Designing a minibinder against cytidine deaminase from Verrucomicrobiota

The target is cytidine deaminase from Verrucomicrobiota, and the sequence used here may be one domain of it. The site poses a mixed chemical problem. Part of it is a loop segment crowded with prolines, lysines and arginines, which offers flat greasy patches beside strong positive charge. The rest is a folded surface with exposed aromatic rings, a few small residues and another arginine. A binder has to serve both parts at once, with apolar side chains for the prolines and rings, and acidic or hydrogen-bonding groups for the charges and open backbone.

Structures and outcomes here are all computed, not measured: every effect reported rests on an interface score from a structure prediction model. Whether any of these designs really binds is unknown.

Target sequence: MRTSSPPPPKPRKKPPPSSPTLPKTMTDPDLIQAALDARANAHAPYSKFQVGAALRTAAGAIITGANVESASYGLSCCAERVALFKAITDGHTDFTAMAIASHGGASPCGACRQLLAEQAPAATLHLIDSNQPETTTETTPQALLPNAFTGDQLPTDD

Starting design, a minibinder of 65 residues: GYSRMNLLMFEIDYTPEFLADYGASEEAYRYAFDMQRILMQMIDNGASYEEVRDELDYLVEAFKQ

Computed backbone of the complex, before any changes:
């Protein structure tokens, strides 16, 4: 059913280009490759934007995920969340790294930044442009969401 | 509590849901997704709270046109 299509967003200011980092020696190439491979499993019929994520546990396991979209936008689930929730519900703890692969090496959304800050606060995050996987951005949950709200800050009954 | 930039990031996450439901189309879904990406990229590239706030309000209003 089509009555009209909304126009695409037209920002008044172009976003500045991402600041590329200098190429680095590939850290954890199996993790990076797992994230790149996971992109092929994305189910993104609406955005057409495929993301893969791979989470490394302290025990050495790799847990992957890819985004799954719903026609109800709020039910869509990012790749980072899929991997993180799978790992948590499988009983893994202490996450040391996550690789996140997409066209352009996109950063996590606000919800995923919060979840990473809560559940994987010590992890190194590798943002990977699937078109140029040798050029990665390394960041942390704290850099992406400074002063994140955590359960330690919830009120207690006194 | 949350900083006001953190609260804005959460607002950016929830605003696309409203817009996509309002338009109820693949194009509205794409608009909502693209808007989120634009705004998050601005934040990552150092835009101020006021710059991001203003752009979010602009893009939401532009969608309604």

The binder is three helices joined by loops. In the starting model, binder helix 1 lies near target residues Y73, G110 and L145. Helix 2 runs past Y46, F49, Y73 and R113, and helix 3 faces the target's proline-rich segment around K13 and R12. The starting design is the first working design.

Trial 1 makes three substitutions, G1N, M40L and E55L. The variant ranks far lower, and the working design stays as it is. In the working design, M40 on helix 2 packs against target C109 and R113, E55 on helix 3 pairs its charge with target R12, and G1 only grazes F149. The variant's predicted complex is too uncertain to read new contacts. E55L does replace an acid facing an arginine with a neutral side chain, which probably hurts, but the three changes cannot be separated.

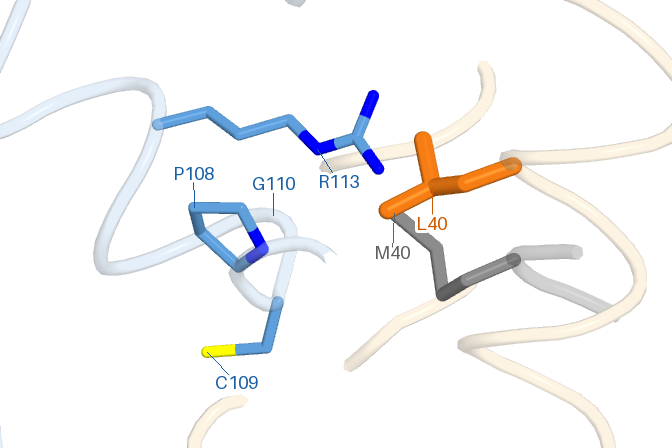
Close-up of M40L, with the variant laid onto the earlier design's pose: old side chain gray, new one orange, and target residues P108, C109, G110 and R113 blue. Dashes in these pictures mark polar contacts in a single prediction; the description keeps to bonds found in a majority of the models.

Trial 2 is a single substitution, E51Q. Predicted binding is essentially unchanged, and the working design is kept. E51 sits on helix 3 and forms a salt bridge with target K13. Glutamine is similar in size but carries no charge, so the salt bridge goes and only a slight touch on K13 remains. The likely inference is that this one charge pair adds little to the prediction.

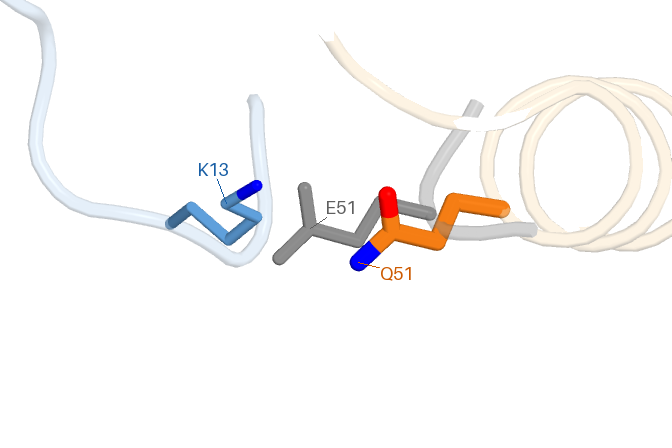
Close-up of E51Q beside target residue K13.

Trial 3 combines M9W, Y29F and D34E. Predicted affinity falls, so the working design stands. Beforehand, M9 on helix 1 packs on target L145, D34 on helix 2 packs on P9, and Y29 on helix 2 rests against Y46, E69 and Y73 while hydrogen bonding to S76. Phenylalanine has no hydroxyl to keep that hydrogen bond, and tryptophan is much bulkier than methionine. Either could contribute, but the variant has no reliable modelled pose to decide between them.

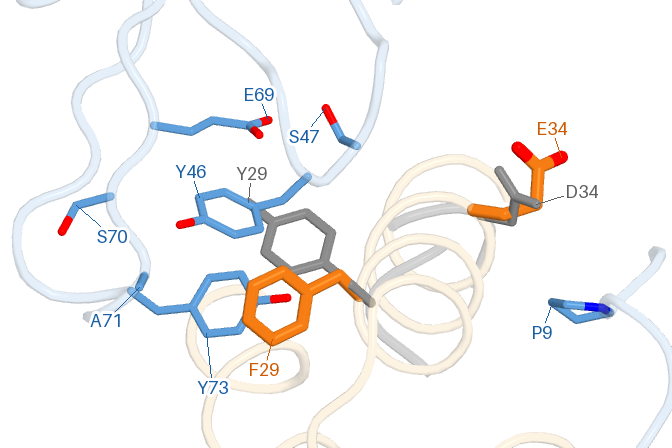
Close-up of Y29F and D34E, with target residues P9, Y46, S47, E69, S70, A71 and Y73.

Trial 4 brings in A20P, E27M and F33S. The result ranks far lower, and nothing is carried forward. A20 on helix 1 packs on target Y73, F33 on helix 2 packs on S47 and F49, and E27 makes only a marginal contact with P6. The new arrangement cannot be read with confidence. Serine is small and polar where phenylalanine gave a broad aromatic face to F49, a plausible part of the drop, though proline inside a helix is disruptive too.

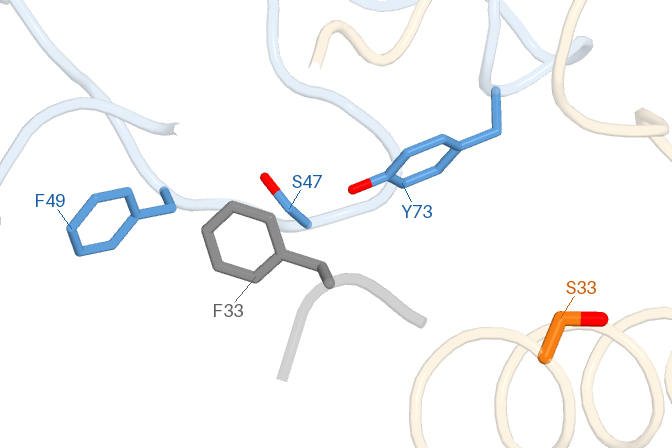
Close-up of F33S, with the variant laid onto the earlier design's pose, and target residues S47, F49 and Y73.

Trial 5 returns to position 29 with Y29A alone. Predicted binding is level with the working design, which is retained. The tyrosine's packing on target Y46 and E69 and its hydrogen bond to S76 disappear, while alanine still packs on Y73. Elsewhere, the backbone of binder F63 gains a hydrogen bond to R2, and M40 no longer packs on R113. These contacts do not explain why so large a trim costs nothing; perhaps the remaining touch on Y73 is enough.

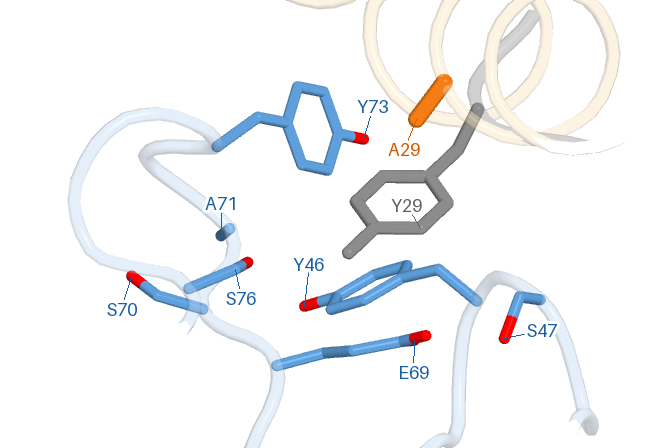
Close-up of Y29A, with target residues Y46, S47, E69, S70, A71, Y73 and S76.

Trial 6 tests R30G, D44Q and F63Y together. The variant ranks lower, leaving the working design in place. D44, on helix 2, hydrogen bonds to target S107 and forms a salt bridge with R113. R30 lies lightly against Y46, S47 and K48, and F63 on helix 3 lightly against P6. The variant's pose is not dependable. Glutamine cannot supply the negative charge that R113 meets in aspartate, so D44Q is a reasonable suspect, but not an isolated one.

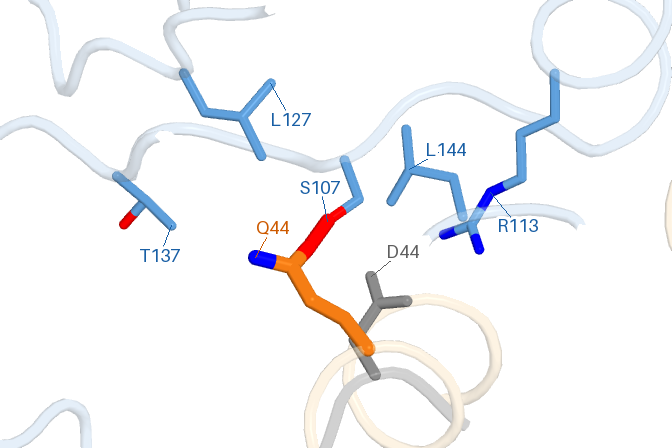
Close-up of D44Q, with target residues S107, R113, L127, T137 and L144.

Trial 7 pairs A47Y with L59Y. Predicted binding is improved, and both tyrosines enter the working design. A47, in the loop before helix 3, has no steady contact with the target; Y47 packs on K14 and P15 and hydrogen bonds to the backbone of K13 and K14. L59 on helix 3 already packs on P9, and Y59 keeps that while hydrogen bonding to the backbone of K10. Binder Y31 also gains packing on P6. Tyrosine probably suits this segment because its ring can lie against proline while its hydroxyl offers polarity, though the two changes share the credit.

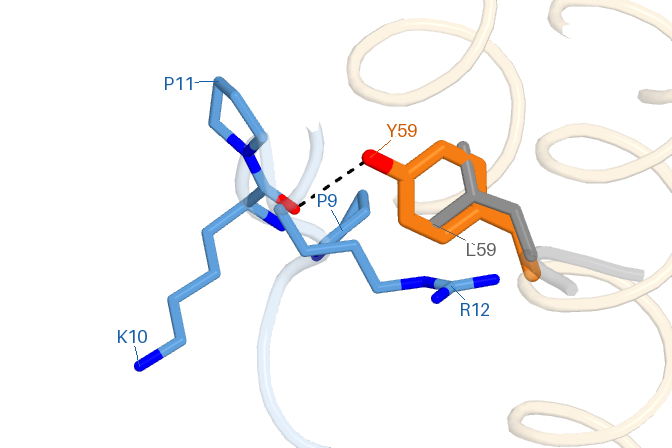
Close-up of L59Y, with target residues P9, K10, P11 and R12.

Trial 8 is P16K, made on the new working design. Predicted affinity falls, and the proline stays. P16, on helix 1, packs on target Y73, whereas the lysine hardly meets that ring. D21 gains a hydrogen bond to the backbone of Y73, but R30 now sits near K48, positive beside positive. A long charged side chain seems a poor match for the apolar contact that proline makes here.

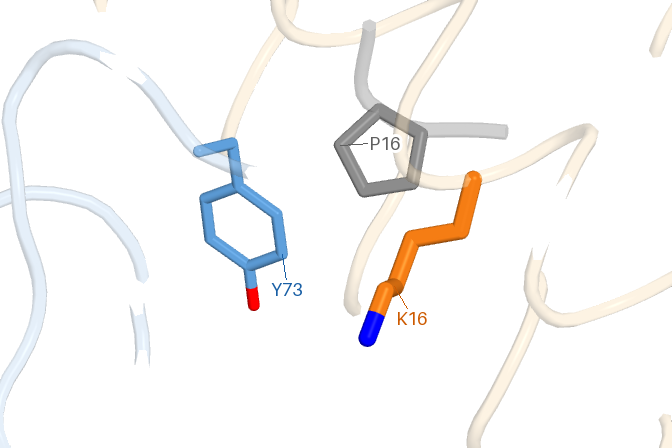
Close-up of P16K beside target residue Y73.

Trial 9 tries P16A at the same position. This variant ranks higher and becomes the working design. Alanine still packs on Y73. Around it, N6 gains a hydrogen bond to the backbone of P146, D21 gains one to the backbone of Y73, and E26 packs on Y46. In exchange, M9 loses G110, D13 loses its packing on C109, and D34 loses P9. Set beside the lysine trial, this suggests that a small apolar residue fits against Y73 better than a long charged one.

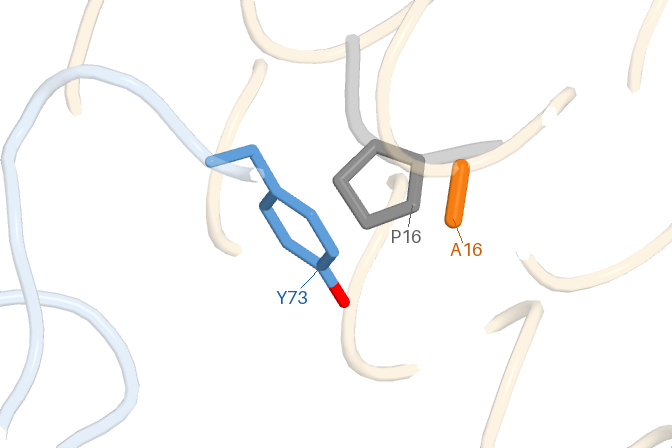
Close-up of P16A beside target residue Y73.

Trial 10 is F33I alone. It ranks lower, so phenylalanine remains. In the current working design F33 packs on target S47, F49 and Y73, and isoleucine is modelled touching the same three residues, while Y29 even gains a hydrogen bond to the backbone of S70. The list of contacts therefore does not account for the drop. What has changed is the character of the side chain: isoleucine is apolar but not aromatic, and two aromatic neighbors, F49 and Y73, probably favor a flat ring.

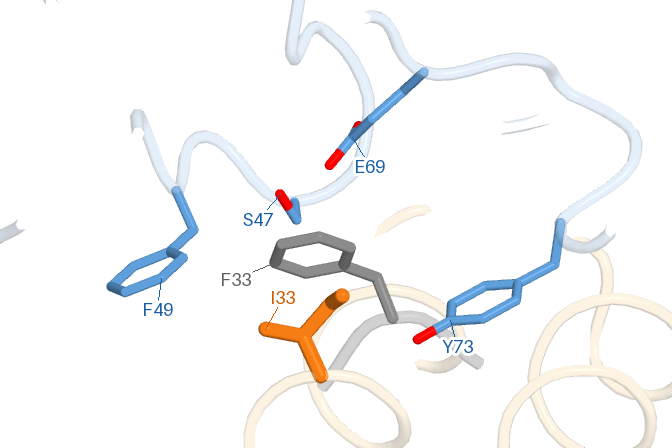
Close-up of F33I, with target residues S47, F49, E69 and Y73.

Trial 11 joins A32V, N45V and E51Q. Predicted binding is reduced, and the working design does not move. V32 on helix 2 still packs on target Y73, as A32 did. V45 gives up N45's packing on P16 for light touches on P17 and S18, and Q51 loses the faint contact that E51 had with K13. Packing by E17 on Y73, Y29 on S47 and R37 on A106 also disappears. E51Q made no difference alone in the starting design, so suspicion shifts toward the two valines, perhaps through the extra bulk at 32 or the lost polarity at 45.

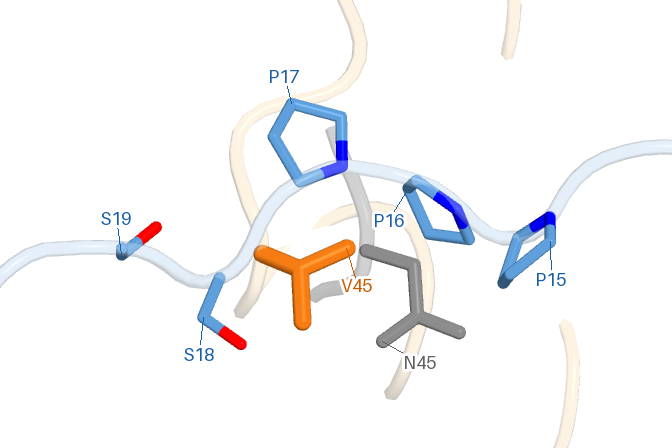
Close-up of N45V, with target residues P15, P16, P17, S18 and S19.

Trial 12 swaps one aromatic for another with F10Y. The outcome is no real change, and F10 is kept. On helix 1, F10 packs on target G110, Q114 and L145. Tyrosine holds G110 and Q114 and adds a hydrogen bond to Q114, but its packing on L145 is gone. A polar gain and an apolar loss may roughly cancel.

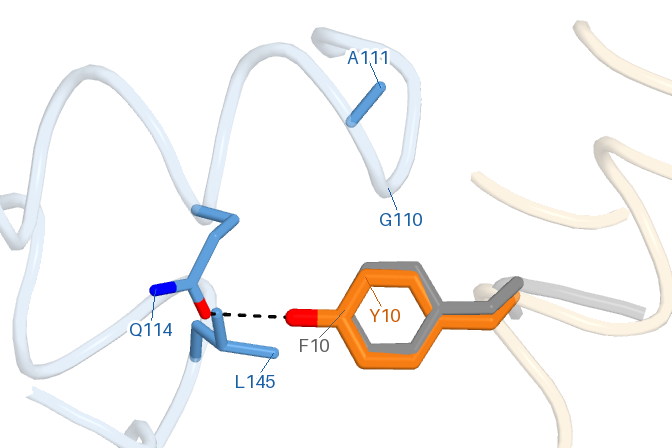
Close-up of F10Y, with target residues G110, A111, Q114 and L145.

Trial 13 introduces A32W and Y58L. Predicted affinity falls sharply, and the working design is unaltered. A32 packs on target Y73 from helix 2, and Y58 packs on P9 from helix 3. No trustworthy placement emerges for the variant. Tryptophan is far larger than alanine and may not fit in the space facing Y73, but leucine's loss of the tyrosine ring at 58 could matter as well.

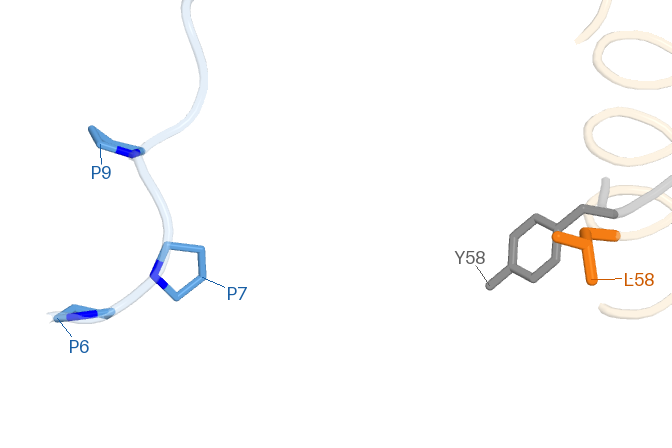
Close-up of Y58L, with target residues P6, P7 and P9.

Trial 14 applies M9Y and F33M. The pair ranks far lower and is not adopted. Y9 keeps the packing on target L145 and hydrogen bonds to the backbone of L144, but loses M9's contact with R113. M33 touches S47, F49 and Y73, just as F33 did. Nearby, N6 loses L145, F10 loses G110 and E26 loses Y46. Methionine, like the isoleucine tried earlier, lacks an aromatic ring, which may be part of the cost; the share due to M9Y is unknown.

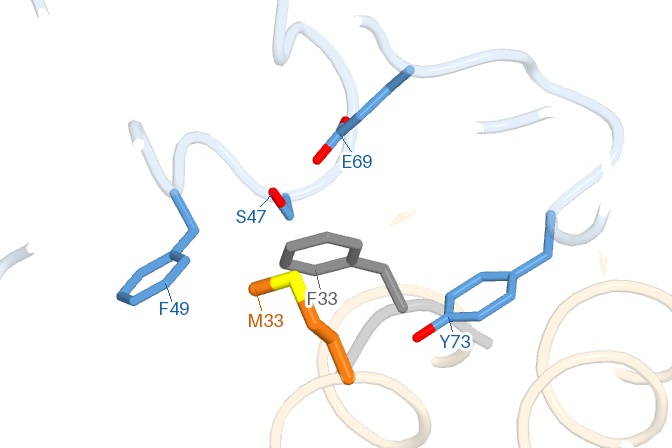
Close-up of F33M, with target residues S47, F49, E69 and Y73.

Trial 15 combines Y14D, I38L and M40F. Predicted binding is improved, and all three substitutions are carried forward. Position 14 on helix 1 has no steady target contact before or after. On helix 2, L38 packs on target P15, where I38 had no steady contact, and F40 holds C109 and R113 while adding G110. R30 again comes near the like-charged K48. The larger aromatic surface at 40 is a likely contributor, but no variant separates the three.

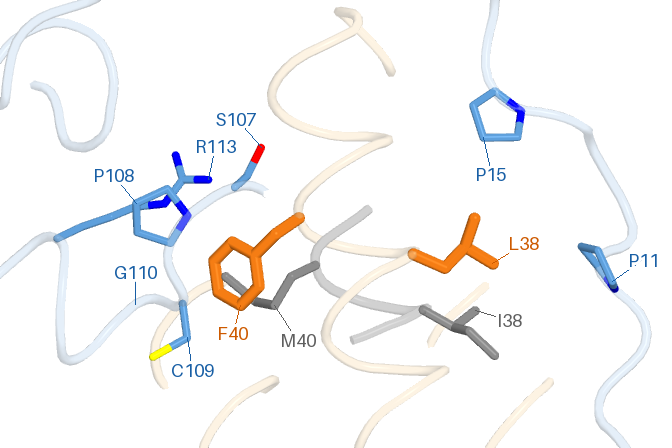
Close-up of M40F and I38L, with target residues P11, P15, S107, P108, C109, G110 and R113.

Trial 16 sets E26I beside A62E. The variant ranks about level, and the working design is retained. E26 on helix 2 forms a salt bridge with target K48; isoleucine has no charge to offer and only brushes Y46. A62 on helix 3 lightly touches P7, and E62 has no steady contact. Y29 also stops packing on S47. The lost salt bridge apparently carries little weight, unless the second substitution offsets it.

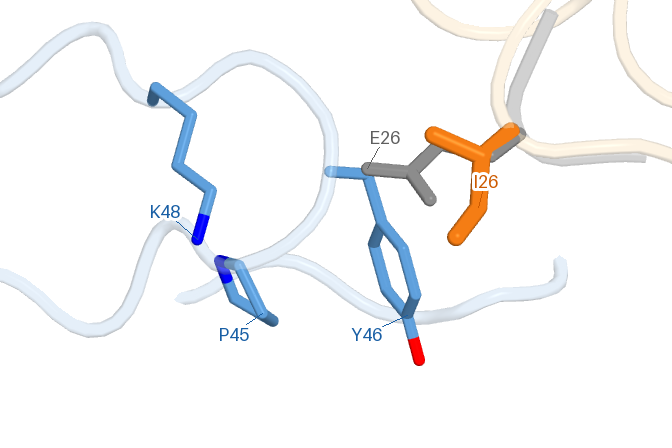
Close-up of E26I, with target residues P45, Y46 and K48.

Trial 17 takes A62E by itself. Predicted binding is again unchanged, and A62 stays. The slight touch on target P7 goes, and so does the closeness of R30 to K48. This position lies at the margin of the interface, so a change of charge there probably has little to act on. It also makes it less likely that A62E was hiding a cost of E26I in the preceding trial.

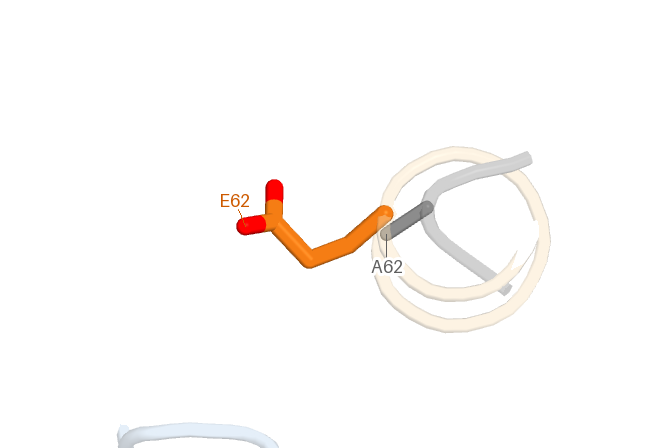
Close-up of A62E, where no target residue is close enough to be drawn.

The best design overall is the working design from trial 15, which carries Y14D, P16A, I38L, M40F, A47Y and L59Y. It ranks far higher than the starting design, and its predicted interface is confident.

Best design: GYSRMNLLMFEIDDTAEFLADYGASEEAYRYAFDMQRLLFQMIDNGYSYEEVRDELDYYVEAFKQ

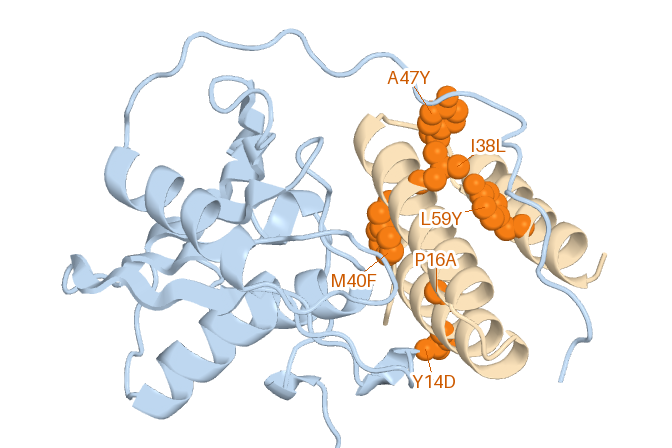
The whole final complex, with the target pale blue, the binder pale orange, and the side chains that differ from the start shown as orange spheres.

What this target wants from a binder, as far as the predictions favor anything, begins with aromatic and small apolar side chains against its folded surface. Position 33 has the clearest demand: phenylalanine facing target S47 and F49 is favored over isoleucine, and the bundled serine and methionine trials agree. Position 16, against Y73, favors small alanine over proline, and proline over lysine. Alanine at 32 also faces Y73, and both trials that enlarge it rank lower, though always with other changes. At position 10 either phenylalanine or tyrosine serves beside G110 and Q114.

Along the proline-rich segment, the predictions favor tyrosines at 47 and 59 as a pair. In the final model Y47 packs on K13, P15 and P16 and hydrogen bonds to the backbone of K14, while Y59 no longer shows a listed contact, so its own value is uncertain. Leucine at 38, against P15, and phenylalanine at 40, against C109, G110 and R113, arrive together with D14 and share their credit.

For charge, an acid at 44 facing R113 and acids at 54 and 55 facing R12 make chemical sense, but they are supported only by the contacts and by bundled trials. Not every contact matters equally: the salt bridges of E51 with K13 and E26 with K48 appear dispensable, and Y29 can shrink to alanine without a predicted cost. The things to avoid are a long positive side chain against Y73 and the loss of the aromatic ring at 33. Removing the acid at 44 or 55, or adding bulk at 32, calls for caution until each is tested alone.